# Sequence edits in a minibinder against a YacP-like NYN domain protein

The target was a YacP-like NYN domain protein from the PVC group.

Target sequence: MPIEWLIIDGYNVLHVVDELARLLRTDIHLARNRLVRMVEHTAHNMAPQTTIVFDGREAGTDDALTAKHLEIYFSPSNLSADTVIERLVCRFPRPEKIMVVTSDRAEHETVSSAGAQVMSSQEFVAKCQRDARKKPVKRTRPGQEPKLGDLFPDGL

Starting binder sequence: QEITVFLNDEFYPLEVDLKDGESKTFYLESKGNYAEVYRLGDWYYVLLYENNVPVSIKIVEVKQ

Predicted complex (target, then binder):
Amino acid sequence: MPIEWLIIDGYNVLHVVDELARLLRTDIHLARNRLVRMVEHTAHNMAPQTTIVFDGREAGTDDALTAKHLEIYFSPSNLSADTVIERLVCRFPRPEKIMVVTSDRAEHETVSSAGAQVMSSQEFVAKCQRDARKKPVKRTRPGQEPKLGDLFPDGL
Amino acid sequence: QEITVFLNDEFYPLEVDLKDGESKTFYLESKGNYAEVYRLGDWYYVLLYENNVPVSIKIVEVKQ
Repeated sequence: MPIEWLIIDGYNVLHVVDELARLLRTDIHLARNRLVRMVEHTAHNMAPQTTIVFDGREAGTDDALTAKHLEIYFSPSNLSADTVIERLVCRFPRPEKIMVVTSDRAEHETVSSAGAQVMSSQEFVAKCQRDARKKPVKRTRPGQEPKLGDLFPDGL
Repeated sequence: QEITVFLNDEFYPLEVDLKDGESKTFYLESKGNYAEVYRLGDWYYVLLYENNVPVSIKIVEVKQ
């Protein structure tokens, strides 16, 4: 069954990668950006649409959080990422076309009961790391990829 | 072209037809819930707001 939409629990995946988990203590914006760069190629190969969900109490505009066919979604105040993901799955007309990436056991059970497929964060990260070894990490030409900073030319 | 956004447990289709350099605001069910769509070149930049707080950013290729 082909996947149409990949939904990633952002911090759950980020915490699987020791370097990124440590970076969260000092620079959350850089940590999130590096997660996006790490996953974007593999995510696009897995599905035509990807959404990364982060817990939203630190919601804000990161001009580096951009890639083709990738959405960054910050959960509203008072909502966790797993709650947003559950709502997305429950409201989508064809949940069997969704793959959720998480290693949270409760989230896994909830979204699979709603009809979505699940991949563990560890398996997903391993896949991303294998894909990175096949090609250089910096595969896009500077200035050729759209990014949020295009809207703010003086830099964020 | 149709761009779908998700807010308040609902999917909203936005009918977007902008020229390069244009932007448009699409208001959803209540005040403070809206999408700002900007066109730069071959790309739409979609910023989604809930209660005037940005909650989503996505970049969508313009279809010819």

All structures and binding effects described here were predicted by computation, and none was measured in an experiment.

## 1. L40K

The first edit put lysine in place of L40, on binder strand 4. The leucine's contacts were unknown because the starting design could not be placed reliably on the target. Predicted binding improved, and this mutant became the current lead. K40 rested against target P146, although that contact alone did not explain the gain.

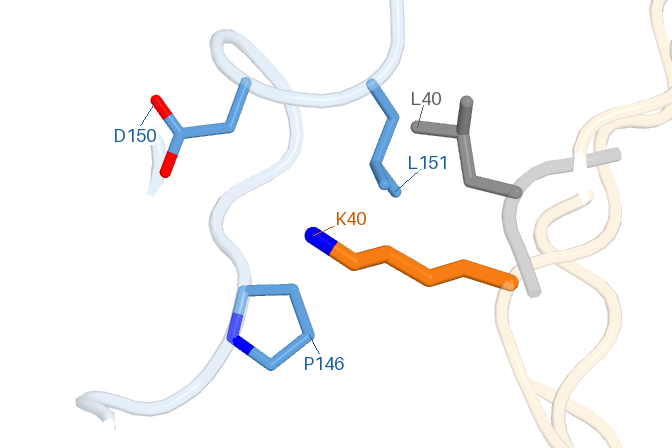
L40K near target P146, D150 and L151, with the old side chain gray, the new one orange and target residues blue. Throughout, dashed lines are the polar contacts of just the one model drawn; the description keeps to bonds found in a majority of the models.

## 2. K40I

That lysine, lying against target P146, was then changed to isoleucine. Predicted binding was essentially unchanged, so K40 stayed. I40 touched target L151, while binder E36 and Y38 lost contact with target F152 and L151, respectively. A positive charge was apparently not essential here.

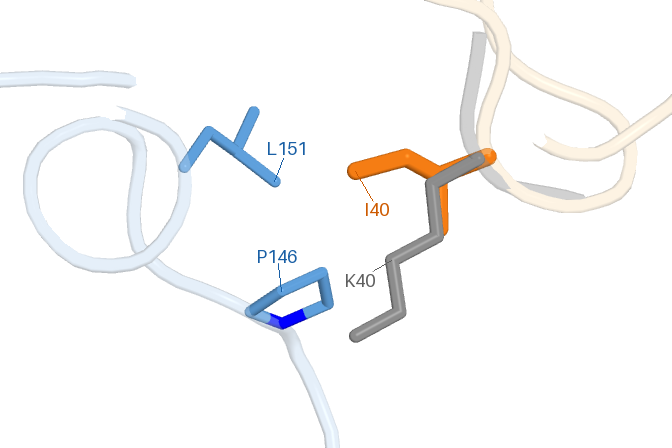
K40I beside target P146 and L151.

## 3. E50L and I59T

Binder E50, on strand 5, grazed target Y73 and P76. I59, on strand 6, lay against target T66, A67 and K68 and made backbone hydrogen bonds with H69 and L70. The calculation favored E50L with I59T, and both were carried forward.

L50 settled against target P76, T59 kept the old contacts except T66, and binder F6 gained a backbone hydrogen bond to target Y73. Leucine plausibly suited the nonpolar proline ring better than glutamate did, but neither edit was tested alone.

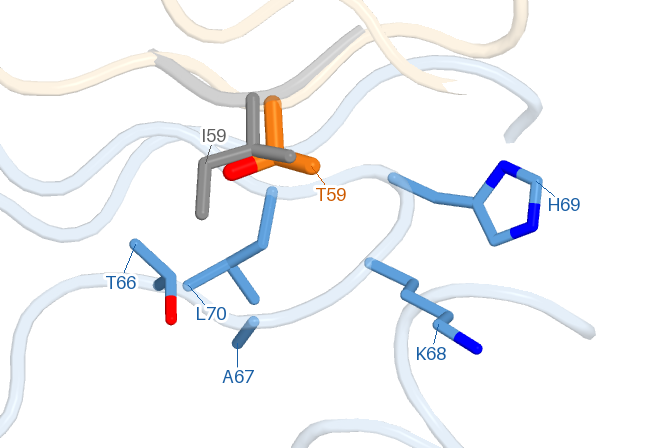
I59T with target T66, A67, K68, H69 and L70.

## 4. L7V and D9E

Binder L7, on strand 1, only brushed target Y73. The loop residue D9 lay against target R87, formed a salt bridge with it and made a backbone hydrogen bond to R91. L7V with D9E was predicted to be neutral, and the current lead stood.

E9 kept those interactions and added a salt bridge to target R91, while V7 had no lasting contact and binder L50 slipped off target P76. Gains and losses may have cancelled.

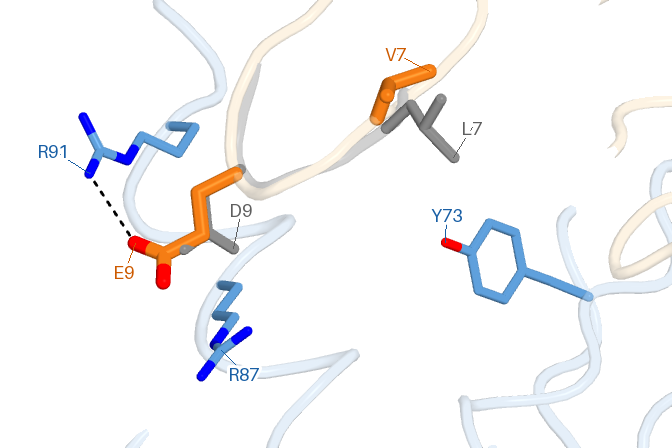
D9E and L7V with target Y73, R87 and R91.

## 5. D9T and L47F

D9T removed the charge paired with target R87, and L47F enlarged a strand 5 residue touching target L148 and F152. This mutant was predicted to bind worse and was dropped.

T9 retained only the backbone bond to target R91, while F47 additionally reached L151. Binder F6 lost its contacts with target Y73 and R87, and binder I57 left target L148. The missing salt bridge was a plausible cause, though L47F may have contributed.

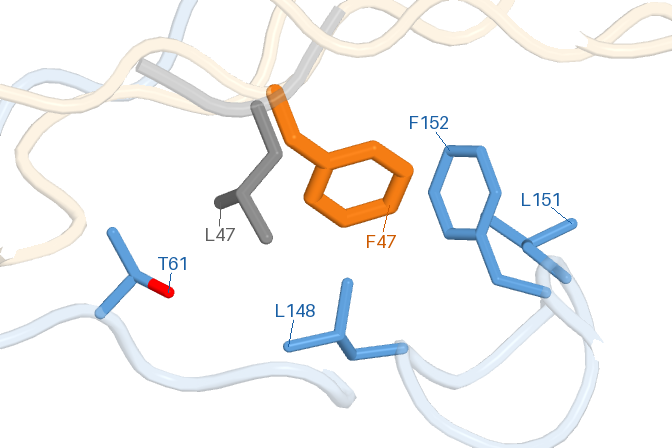
L47F among target T61, L148, L151 and F152.

## 6. D9G and V53E

Binder D9, the partner of target R87, became glycine, while V53, resting on target R57 from strand 6, became glutamate. The modelled interaction got weaker, and neither edit was kept. G9 preserved the backbone bond to target R91, and E53 formed a salt bridge with R57. That new pairing apparently could not replace the one with R87, and glycine may also have loosened the loop.

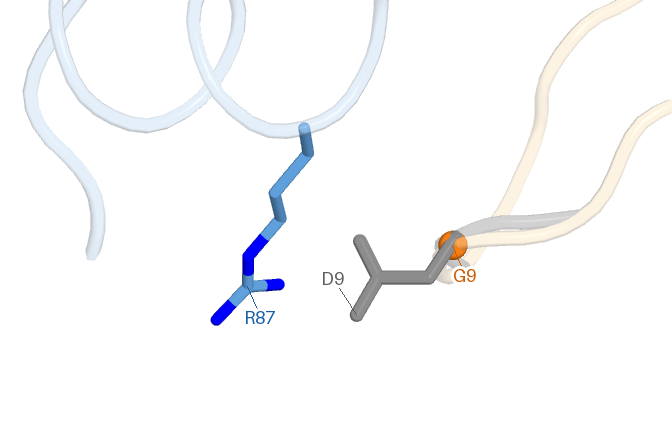
D9G next to target R87.

## 7. L47H

Histidine replaced binder L47, which had nonpolar contacts with target L148 and F152. The edit was predicted to be beneficial and entered the current lead.

H47 only skimmed target D63. Binder E36 lost contact with target F152, and binder Y45 with target P146 and L151. The contacts did not explain the gain, but suggested that holding the target's C-terminal stretch was dispensable.

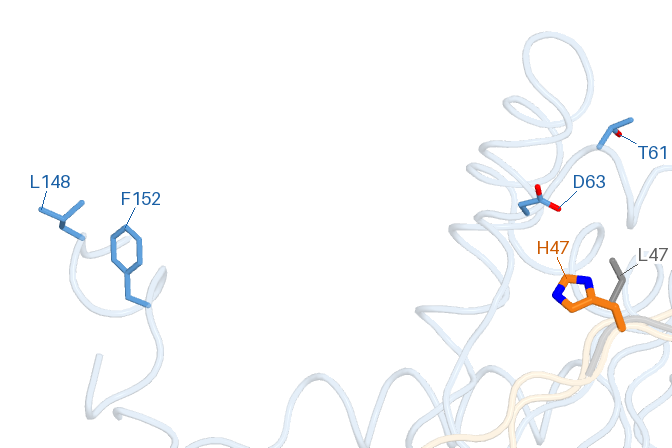
L47H with target T61, D63, L148 and F152.

## 8. S56M

Binder S56, on strand 6, hydrogen-bonded to target E71 and sat against Y73. With methionine there, predicted binding was greatly reduced, so serine remained.

M56 touched both residues but lacked the hydrogen bond. Binder F6 also lost its bond to target Y73, and binder T59 and E61 stopped packing against target K68 and H69. The longer side chain probably crowded a site suited to a small, polar one.

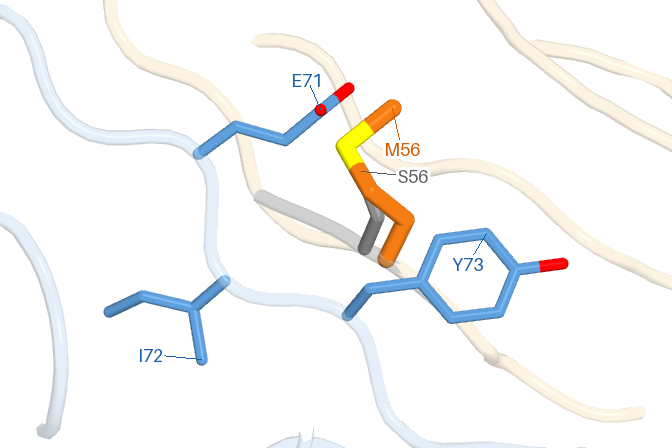
S56M alongside target E71, I72 and Y73.

## 9. W43Y

Binder W43, on strand 5, leaned on target K68 and H69 and was exchanged for tyrosine. The calculation strongly disfavored this edit, and it was discarded. Y43 kept both contacts and added a hydrogen bond to H69, while binder P54 reached target A59. These changes left the penalty unexplained, though tryptophan's broader ring may have covered the surface better.

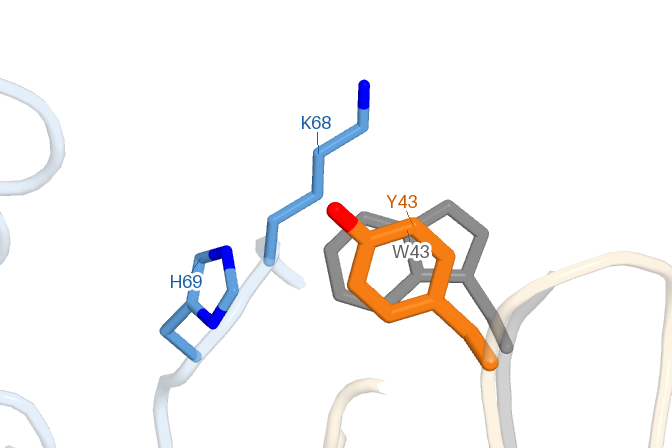
W43Y against target K68 and H69.

## 10. F6Y and E10D

Binder F6, on strand 1, nestled against target R87, L88 and R91 and made a backbone bond to Y73. E10, on strand 2, formed a salt bridge with target R91. The mutant carrying F6Y and E10D was predicted to bind far worse and was set aside.

No reliable bound arrangement emerged. The added hydroxyl may have fitted poorly in a tight site, or the shorter acid may have fallen short of R91.

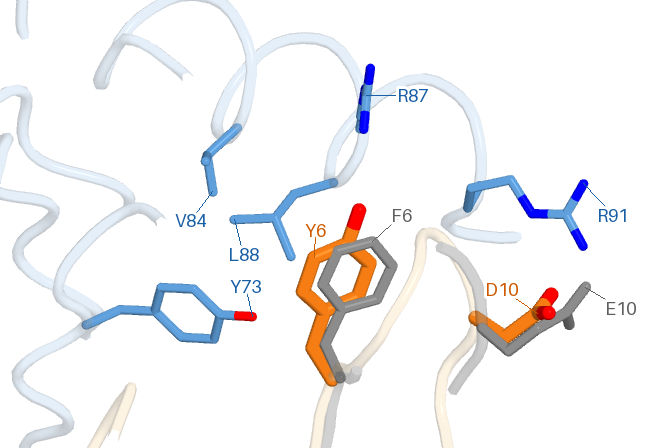
F6Y and E10D laid onto the earlier design's pose, with target Y73, V84, R87, L88 and R91.

## 11. F6G and I57R

F6G removed the ring lying against target R87, L88 and R91. I57R changed a strand 6 residue that touched target D63 and T66 and paired with the backbone of I72. Predicted binding fell sharply, and the current lead was retained.

The mutant's placement was too uncertain to assign contacts. Either an empty space at position 6 or a bulky charge at 57 could have been responsible.

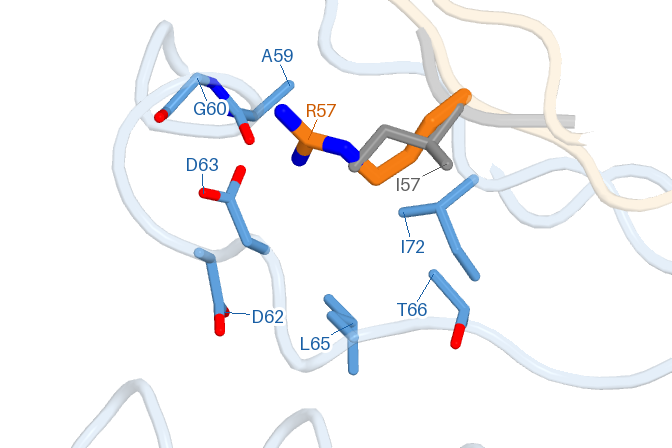
I57R laid onto the earlier design's pose, near target residues including D63, T66 and I72.

## 12. V55I and K58N

On binder strand 6, V55 paired with the backbone of target F74, and K58 lay against target E71. With V55I and K58N the modelled interaction got stronger, and this mutant became the current lead.

I55 kept the pairing and added contact with target Y73, whose packing against binder F6 was also new. N58 stayed against target E71 and hydrogen-bonded to its backbone, although binder T59 lost its bond to target L70. Better enclosure of Y73, the amide's bond, or both may have helped.

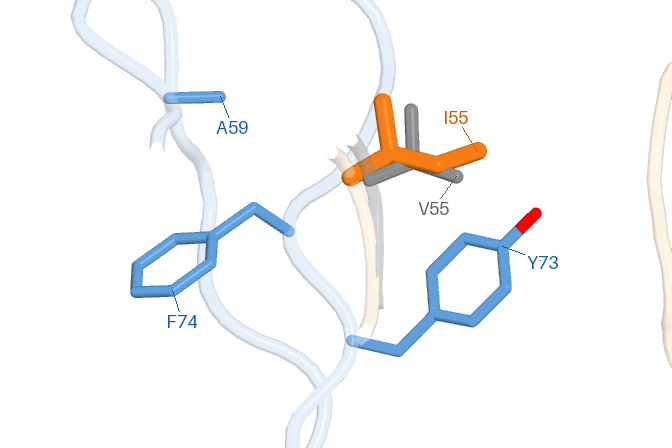
V55I with target A59, Y73 and F74.

## 13. P54L and N58R

Leucine replaced binder P54, which sat against target G60 and T61, and arginine replaced N58, which bonded to the backbone of target E71. The pair was predicted to be deleterious and was not kept. L54 merely grazed target A59, and R58 touched E71 without the hydrogen bond, as lysine had. Either loss could have mattered.

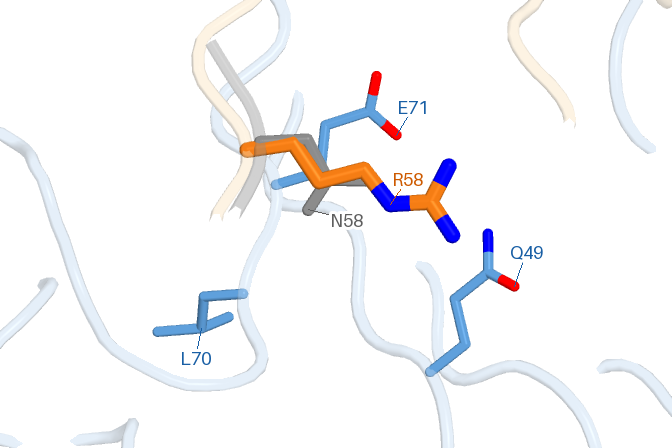
N58R near target Q49, L70 and E71.

## 14. W43R and I55N

W43R put a charge where tryptophan covered target K68 and H69. I55N made polar a residue that touched target Y73 and paired with F74. Predicted binding was much reduced, and both edits were dropped.

R43 found no stable partner, N55 only brushed target P76, and binder P54 left target G60. Losing both nonpolar packing and a backbone pairing probably accounted for the decline.

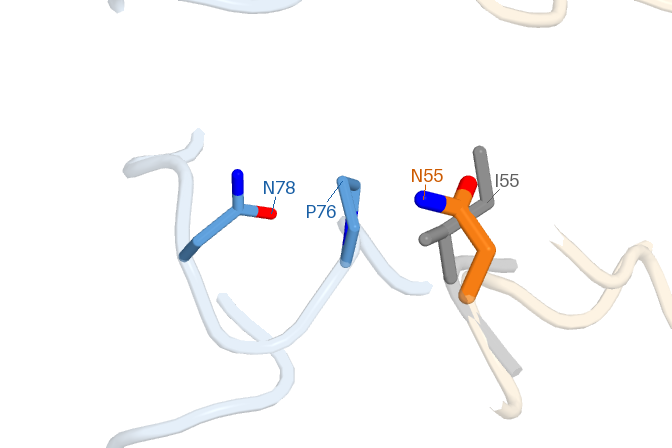
I55N with target P76 and N78, the old binder laid onto the new pose.

## 15. F11M and L48V

Binder F11, on strand 2, fitted against target W5, L88, R91 and F92, whereas L48, on strand 5, hardly reached target Y73. F11M with L48V was heavily disfavored by the calculation and was abandoned. The complex could no longer be modelled with confidence. Loss of the well-surrounded aromatic ring seemed the likelier cause, though the edits were not separated.

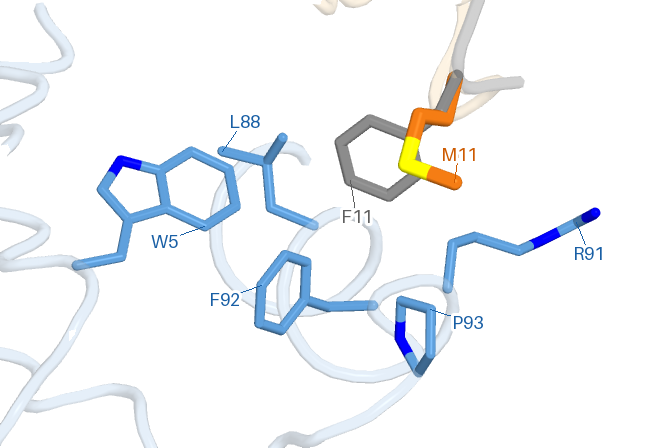
F11M laid onto the earlier design's pose, with target W5, L88, R91, F92 and P93.

## 16. L7S and L48H

Binder L7 and L48, each in glancing contact with target Y73, became serine and histidine. Predicted binding was about the same, leaving the current lead in place.

Neither new residue touched the target consistently. Binder F6 lost its interactions with target Y73, while binder S56 gained packing against target E71 and binder T59 regained its bond to target L70. Both edited positions appeared peripheral.

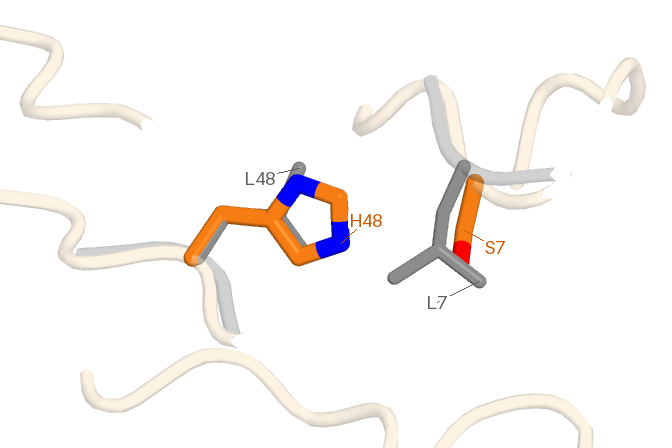
L7S and L48H, the old binder laid onto the new pose, with no target residue close enough to draw.

## What the predictions favored

The best design was mutant 12, carrying L40K, L47H, E50L, V55I, K58N and I59T. It was predicted to bind far better than the start, with a confidently modelled interface.

Final binder sequence: QEITVFLNDEFYPLEVDLKDGESKTFYLESKGNYAEVYRKGDWYYVHLYLNNVPISINTVEVKQ

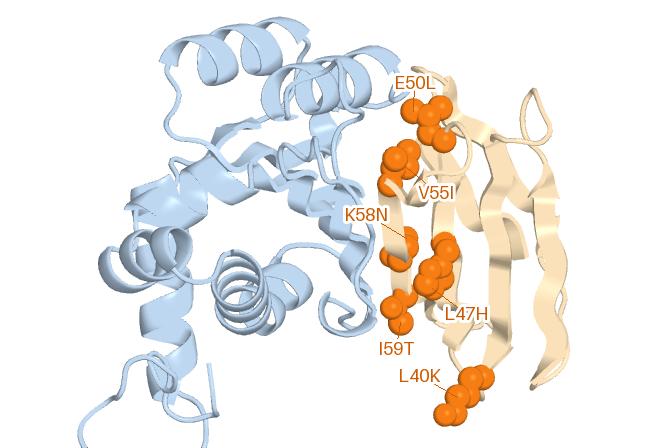
The final complex, with the target pale blue, the binder pale orange and side chains differing from the start as orange spheres.

The predictions favored a binder whose strand 6 paired with the target backbone, joining binder I55, I57 and T59 to target F74, I72 and H69. Along this strand, the preferred designs had proline at 54, a nonpolar side chain at 55 against target Y73, and compact hydrogen-bonding residues at 56 and 58 for target E71. On either side, binder W43 covered target K68 and H69, and binder L50 met target P76.

At a second patch, they favored phenylalanines at binder positions 6 and 11 around target L88, with acidic residues at 9 and 10 facing target R87 and R91. Binder positions 7, 40 and 48 tolerated some variation, and histidine was preferred to leucine at 47.

The clearest edits to avoid were S56M and W43Y, each strongly disfavored on its own. Paired edits also argued, less directly, against replacing either phenylalanine, removing the charge at 9, or putting polar or charged side chains at 55 and 57.